The target was the bacterial IS66 family insertion sequence element accessory protein TnpB.

Target sequence: MRATSSFSEIYLYRPHVDMRKSINGLSQIVAEELKQNPCEGGLFVFISRDRATLKTLSWDNSGFALWRKRLEKEKFHWLKSTLEDSLAISYEQLDLLLSGLDIEKVKPHEKLSFQVFS

Starting binder: GNEIEFEFQLPPRAERELIAAFRRAYEEALRRGYSNEEAYERIKRALSRVLARRPSLAAFYGRLSPELERAYYVSLGRQLKRGLEEALRAQ

Modelled complex:
């Protein structure tokens, strides 16, 4: 039984990839580097070396879907302190990333340092 | 600058079912004189019924932004339209 119908599993592939890779090339990375079945419904996010282009690969029962977002003069904030080749992230973290924010600088509970006064 | 566009790799059986649904809805929209937005909504509904076992993916992208959901269905429709046109030329 697959839990992939939830589509809640989102993975960032930390190493840079050649953005000329398309569905076949990116699915091969999922299978060989991440050791995951690209047809299990996860969403996988890839970044270019210059961090100006981001691609996502996902599977549904009708096939693969691939889309890209390219920034003209800005760059995506990408993983600097993460050492693993993949990082599972939440929907909210993906939203932050796509909005141009750095998900490594937004920590869930550090903004609650004033709770001692409540 | 907006580079939101989807590319699909569809199994042949799924593609045939989607093309058939697309053709029916597209021809009906033309016959009824629907606006672009009305045609979009009708085609999206027709395609989503064929995709029933996977509507969460289109909905997932829609939660990220309404623009992504629209890009999904517009890109899919364009690809299906090209497939339909190719099939008709081959006969």
């Amino acid at each position: 039984m697959r839990a992939t119908s939830s589509f809640s599993e989102i993975y960032l592939y930390r190493p840079h990839v050649d953005m000329r890779k398309s569905i076949n090339g990116l699915s091969q990375i999922v299978a060989e580097e991440l050791k995951q079945n690209p047809c299990e419904g996860g969403l996988f996010v890839f970044i270019s070396r210059d961090r100006a282009t981001l691609k996502t690969l996902s599977w549904d029962n009708s096939g693969f879907a691939l889309w890209r977002k390219r920034l003209e003069k800005e760059k995506f904030h990408w993983l600097k302190s993460t050492l693993e080749d993949s990082l599972a992230i939440s929907y909210e973290q993906l939203d932050l990333l796509l909005s141009g924010l750095d998900i490594e600088k937004v920590k869930p509970h550090e903004k609650l340092s004033f709770q001692v006064f409540s | 600058g907006n580079e939101i566009e989807f590319e699909f790799q569809l199994p042949p059986r799924a593609e045939r079912e989607l093309i058939a649904a697309f053709r029916r809805a597209y021809e009906e929209a033309l016959r009824r004189g629907y606006s672009n937005e009305e045609a979009y909504e009708r085609i999206k509904r027709a395609l989503s019924r064929v995709l029933a076992r996977r509507p969460s993916l289109a909905a997932f992208y829609g939660r990220l932004s309404p623009e992504l959901e629209r890009a999904y269905y517009v890109s899919l429709g364009r690809q299906l339209k090209r497939g339909l046109e190719e099939a008709l030329r081959a006969q």

All structures and outcomes described here were computed, and none was verified by measurement.

## Trial 1: P55G

With P55G in place, the binder was predicted to bind the target better. Loop residue P55 had made no steady contact, and glycine only grazed target D60 and N61. However, neighbouring binder residues gained backbone hydrogen bonds, R54 to target N61 and L57 to target D60. Glycine's flexibility probably let the loop settle against the target. This design became the current lead.

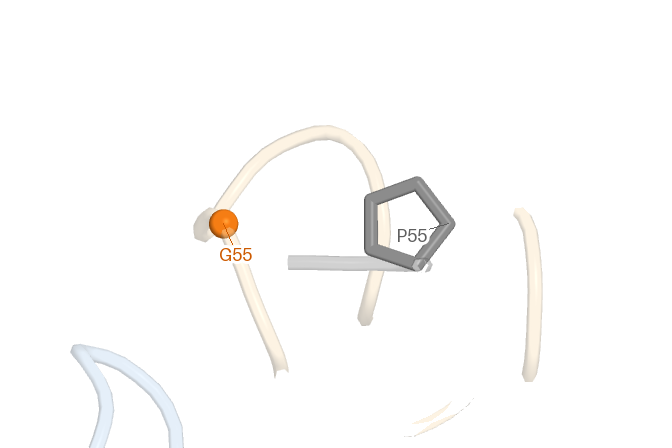
P55G, with the old binder laid onto the new pose and no target residue near enough to draw; close-ups show old side chains in gray, new ones in orange and target residues in blue. Throughout, dashed lines are the polar contacts of just the one model drawn; only those that persist from model to model count as bonds in the text.

## Trial 2: L68F

The computed binding outcome for L68F, against the current lead, was a gain. Both side chains at this helix 4 position rested against target W67, but an aromatic ring may suit tryptophan better. Binder E3 also gained a backbone hydrogen bond with target R70, while binder I4 and E5 met target K69 and R68. Binder F60 and Y61 lost contact with target L94 and L43, respectively. The edit was kept.

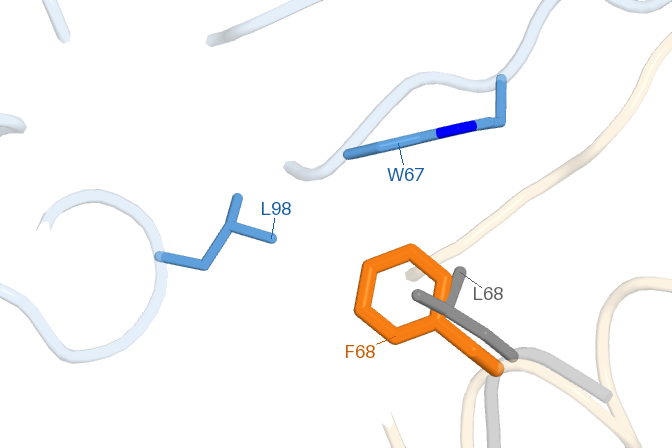
L68F with target W67 and L98.

## Trial 3: F60I

F60I was predicted to weaken binding. In helix 3, F60 had lain against target F7, L43 and Y91. Isoleucine kept F7 but exchanged the other two for target S5 and S6, and binder L64 lost target L98. The shorter, branched side chain apparently covered less of this hydrophobic patch, and a new hydrogen bond from binder S56 to target D60 did not compensate. The edit was dropped.

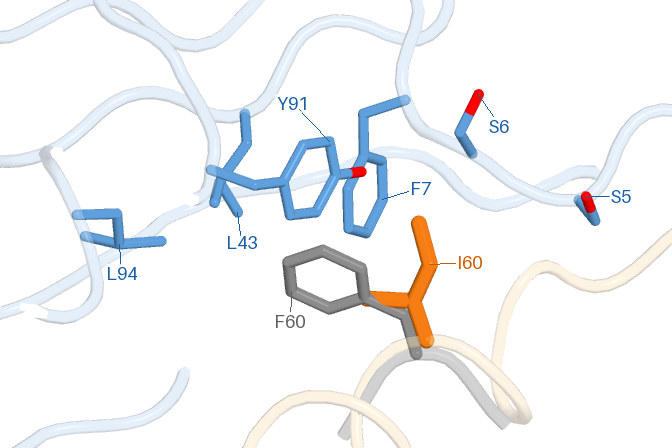
F60I with target S5, S6, F7, L43, Y91 and L94.

## Trial 4: L64M

The binder carrying L64M roughly matched the current lead in predicted binding. Leucine, in helix 3, had packed against target Y91 and L98, whereas methionine only brushed target W67 and L98. Binder S56 gained a hydrogen bond to target D60, which may have offset the looser fit. L64 was retained.

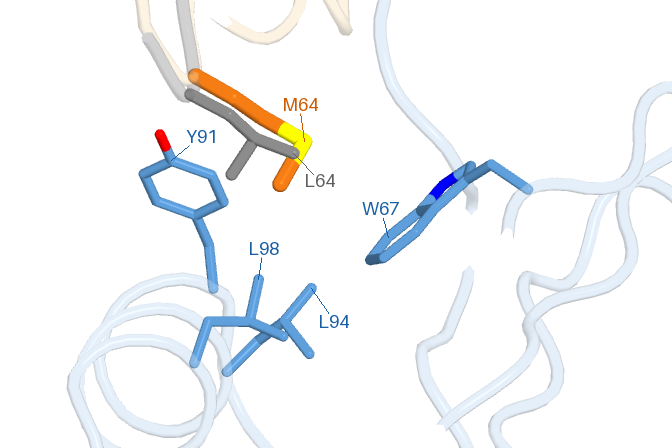
L64M with target W67, Y91, L94 and L98.

## Trial 5: L10F/F60L

Modelled binding after L10F/F60L was worse than that of the current lead. On the binder strand, F10 met target S62 more fully than leucine had, but adjacent P11 lost target S62 and G63. L60, like isoleucine earlier, traded target L43 and Y91 for S5 and S6 while keeping F7. Either edit could have caused the loss, and neither was kept.

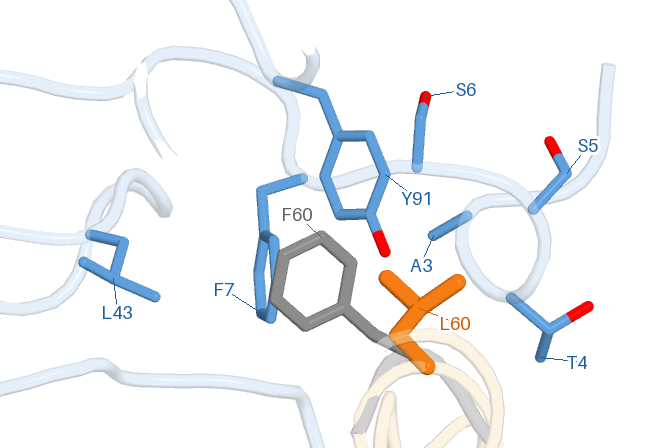
F60L with nearby target residues, including S5, S6, F7, L43 and Y91.

## Trial 6: I43A

With I43A in place, the binder was expected to bind far worse. Neither residue at this helix 2 position made steady target contact, yet binder E3, I4 and E5 lost their hold on target R70, K69 and R68. Shortening the isoleucine may have disturbed internal packing that positioned the strand. The edit was discarded.

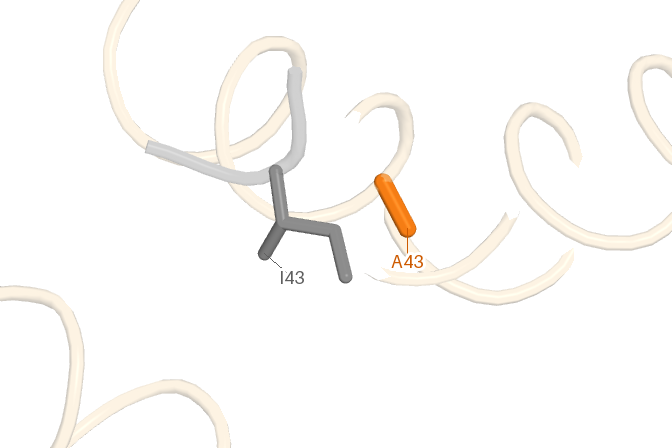
I43A, with no target residue near enough to draw.

## Trial 7: I4K/A58T

The predicted outcome for I4K/A58T, relative to the current lead, was a large loss. Binder I4, on the strand, had leaned on target K69, and A58, in helix 3, had skimmed target D60. The variant could not be placed reliably on the target, so its contacts were unknown. A lysine facing K69 could have been repelled, and β-branched threonine could have strained the helix, but the effects were not separated. Both edits were dropped.

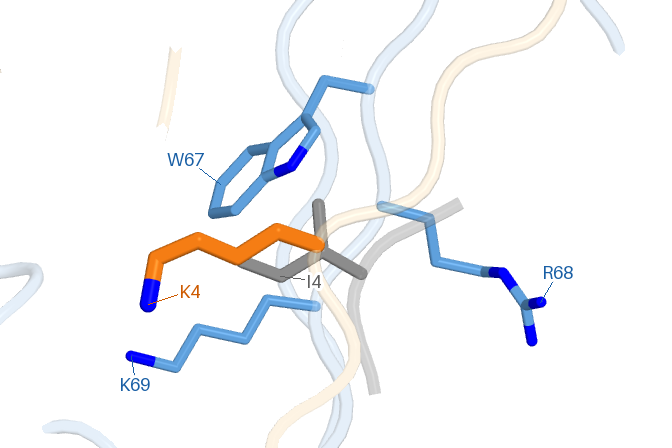
I4K with target W67, R68 and K69.

## Trial 8: N2A

N2A was predicted to leave binding essentially unchanged. In the binder's N-terminal loop, asparagine had lightly touched target K69 through E72, while alanine settled against K69 alone. Binder G1 gained a backbone pairing with target E72, and binder F60 regained target L94, without evident benefit. The current lead stood.

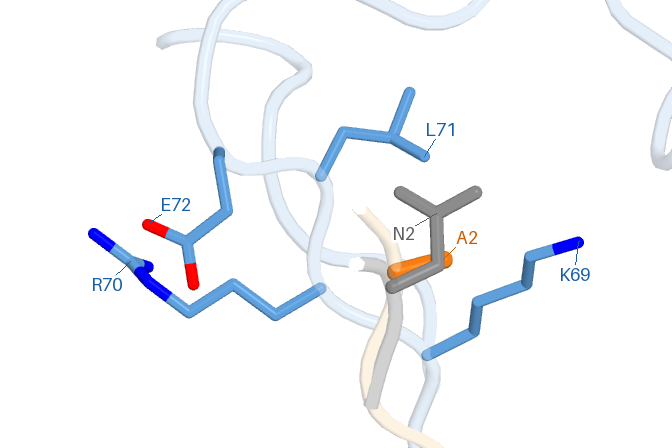
N2A with target K69, R70, L71 and E72.

## Trial 9: N2E/L10V

The binder carrying N2E/L10V was about level with the current lead in computed binding. Binder E2 replaced asparagine's light contacts with a salt bridge to target K69, and binder E3 formed another with target R68. V10, like leucine, only grazed target S62. The charges were complementary, but salt bridges near a flexible terminus may add little in competition with water. Neither edit was carried forward.

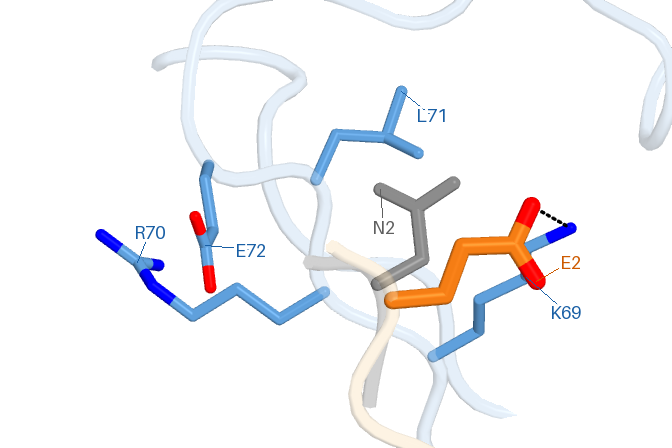
N2E with target K69, R70, L71 and E72.

## Trial 10: P11L

Predicted binding after P11L was better than that of the current lead. In the loop following the binder strand, proline had sat against target S62 and G63. Leucine kept S62, reached target W59 and formed a backbone-to-backbone hydrogen bond with S62. It offers both a longer hydrophobic side chain and the amide hydrogen that proline lacks, and either could have helped. Binder A14 also met S62, and binder R54 added a hydrogen bond to the backbone of target N61. This became the current lead.

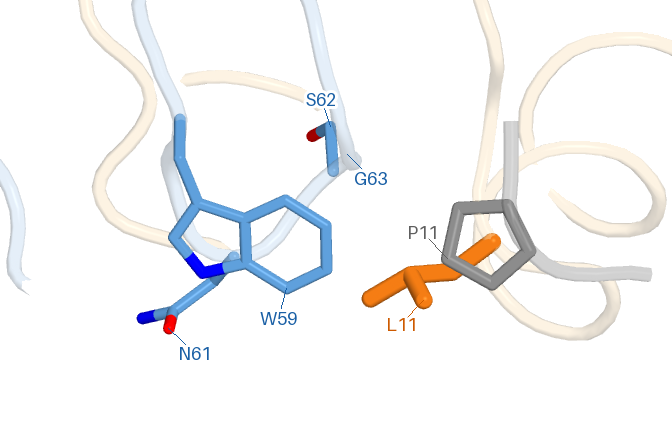
P11L with target W59, N61, S62 and G63.

## Trial 11: F8V/R54H

With F8V/R54H in place, the binder was modelled to bind less well. Strand residue F8 had covered target A65, whereas valine scarcely reached target F64. In helix 2, H54 still bonded to target N61 through its backbone and also touched target S62, but arginine's side-chain hydrogen bond to N61 was gone. Either the lost aromatic surface or the lost bond could have mattered. The pair was dropped.

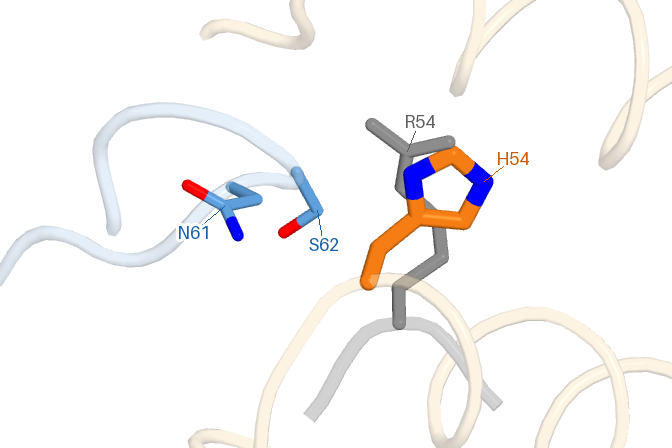
R54H with target N61 and S62.

## Trial 12: F60I

The computed outcome for F60I, now against a current lead containing L11, was a wash. F60 had contacted target F7, L43, Y91 and L94, while isoleucine merely brushed target S6. Binder L57 also lost target S6 and F7. The contacts did not explain why this was tolerated here but not in trial 3, although added anchoring from L11 was one possibility. F60 was retained.

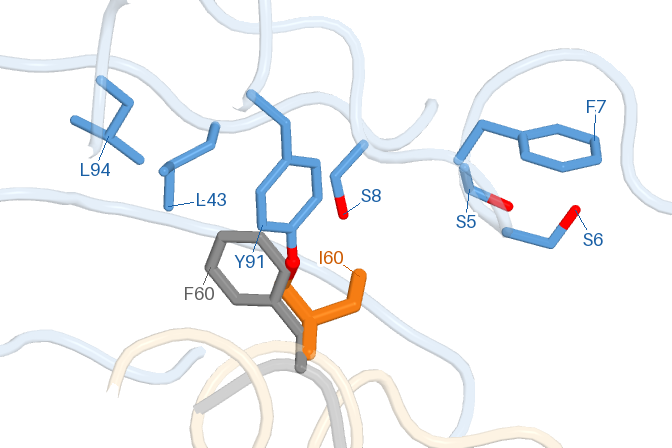
F60I with nearby target residues, including S6, F7, L43, Y91 and L94.

## Trial 13: L11P/K81Y

L11P/K81Y was predicted to weaken binding greatly. Restoring proline removed the contact with target W59 and the backbone bond to target S62. Binder E3 also lost its pairing with target R70, and binder A14 and R54 gave up their gains from trial 10. Position 81, in helix 4, had no steady target contact as either residue. Given trial 10, the reversal likely explained part of the loss, and K81Y may have added an indirect cost. Both edits were discarded.

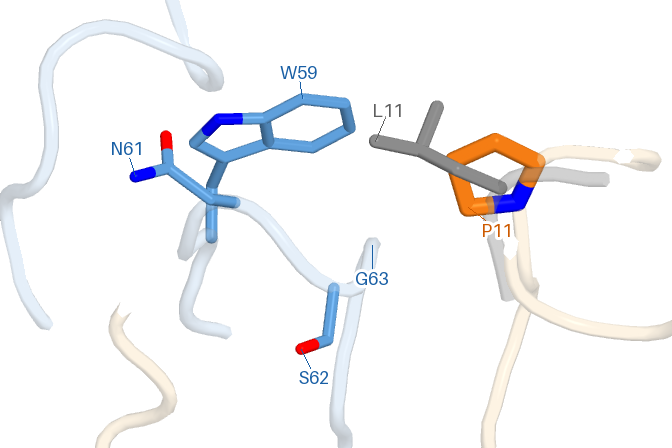
L11P with target W59, N61, S62 and G63.

## Trial 14: L64Y

The binder carrying L64Y about equalled the current lead in modelled binding. Tyrosine preserved leucine's contact with target L98 and swapped target Y91 for D95. Together with L64M, this suggested a site that accepted several sizeable, mostly nonpolar side chains. L64 stayed.

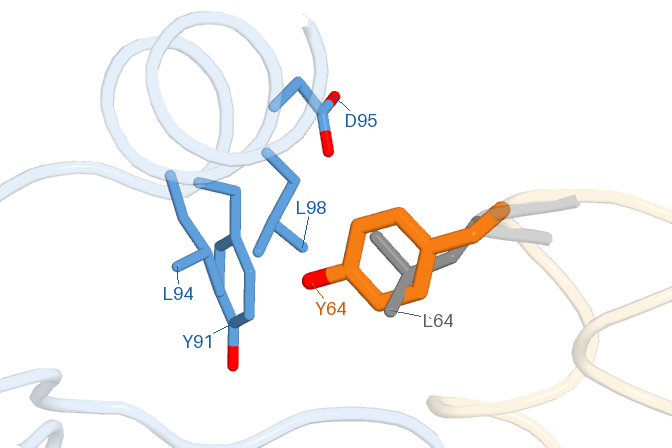
L64Y with target Y91, L94, D95 and L98.

## Trial 15: Q9E

Expected binding after Q9E was on par with that of the current lead. Glutamine, on the binder strand, had packed against target I23 and F64 and hydrogen-bonded to target N24. Glutamate preserved only the backbone pairing with F64, suggesting that the main chain mattered more here than those side-chain contacts. The edit was not kept.

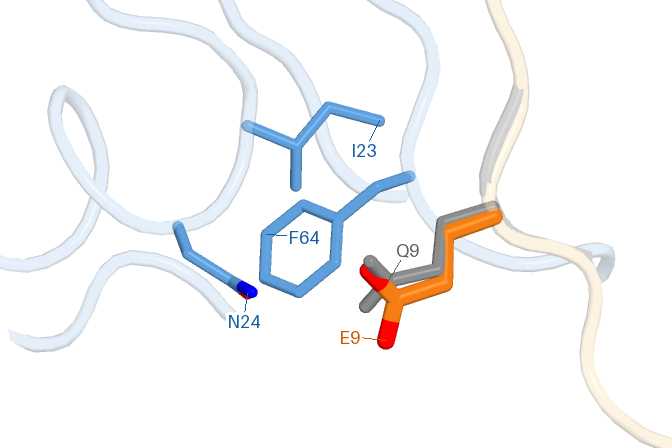
Q9E with target I23, N24 and F64.

## Trial 16: Y61S

With Y61S in place, the binder was predicted to bind worse. From helix 3, tyrosine had hydrogen-bonded to target S58 and W67 and lain against W67. Serine made no steady contact, and binder L57 lost target S6 and F7. Serine kept a hydroxyl but presumably lacked the ring's reach and surface. New contacts from binder I4 to target W67 and binder S56 to target S62 did not make up the difference. Y61 was retained.

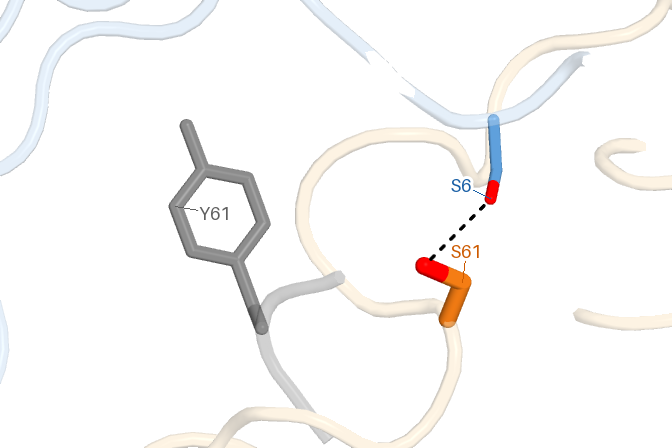
Y61S with target S6, the old binder laid onto the new pose.

## Trial 17: A14V/L30R

The predicted outcome for A14V/L30R, compared with the current lead, was a gain. Both edits lay in helix 1. V14 touched target S62 as alanine had, and position 30 had no steady target contact before or after. Hydrogen bonds from binder R54 to the backbone of target N61 and from binder Y61 to target S58 were lost, so the contacts did not explain the gain. Valine may have fitted more snugly, or arginine may have suited the helix better. Both edits were kept.

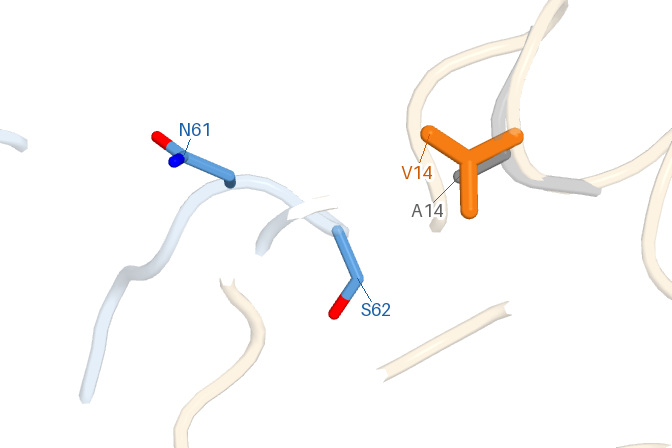
A14V with target N61 and S62.

## Final design

The best design came from trial 17 and carried P11L/A14V/L30R/P55G/L68F. It was predicted to bind far better than the starting binder, with a confidently modelled interface.

Final binder: GNEIEFEFQLLPRVERELIAAFRRAYEEARRRGYSNEEAYERIKRALSRVLARRGSLAAFYGRLSPEFERAYYVSLGRQLKRGLEEALRAQ

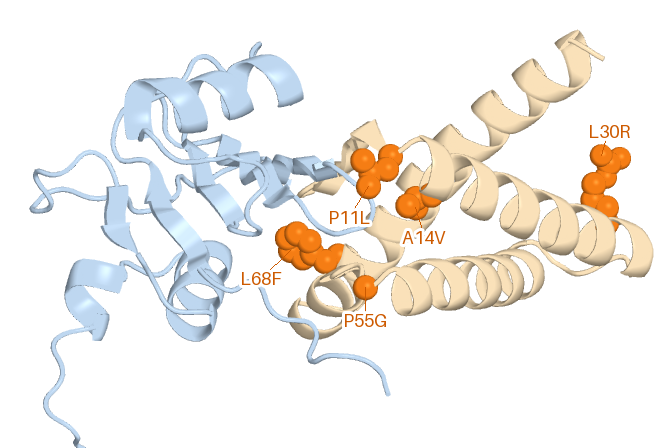
The whole final complex, with the target in pale blue, the binder in pale orange and side chains that differ from the start as orange spheres.

## What the predictions favored

The predictions favored a binder strand whose backbone at E3, E5, E7 and Q9 paired with target R70, R68, L66 and F64. Leucine at binder position 11 extended that pairing to target S62 and reached target W59. Glycine at binder position 55 appeared to help its neighbours bond to target D60 and N61.

Aromatic side chains were favored at binder positions 61 and 68, both against target W67. Phenylalanine was the safest choice at 60, over target F7, L43 and Y91, though its advantage depended on the surrounding sequence. Binder position 64 accepted leucine, methionine or tyrosine, and added negative charge at 2 or 9 brought no evident benefit. V14 and R30 were supported only as a pair, as was keeping F8 and R54.

The predictions argued against proline at binder positions 11 and 55, serine at 61, and trimming I43 to alanine, even though that residue made no steady target contact. They also disfavored I4K/A58T and L10F/F60L, without singling out either member of those pairs.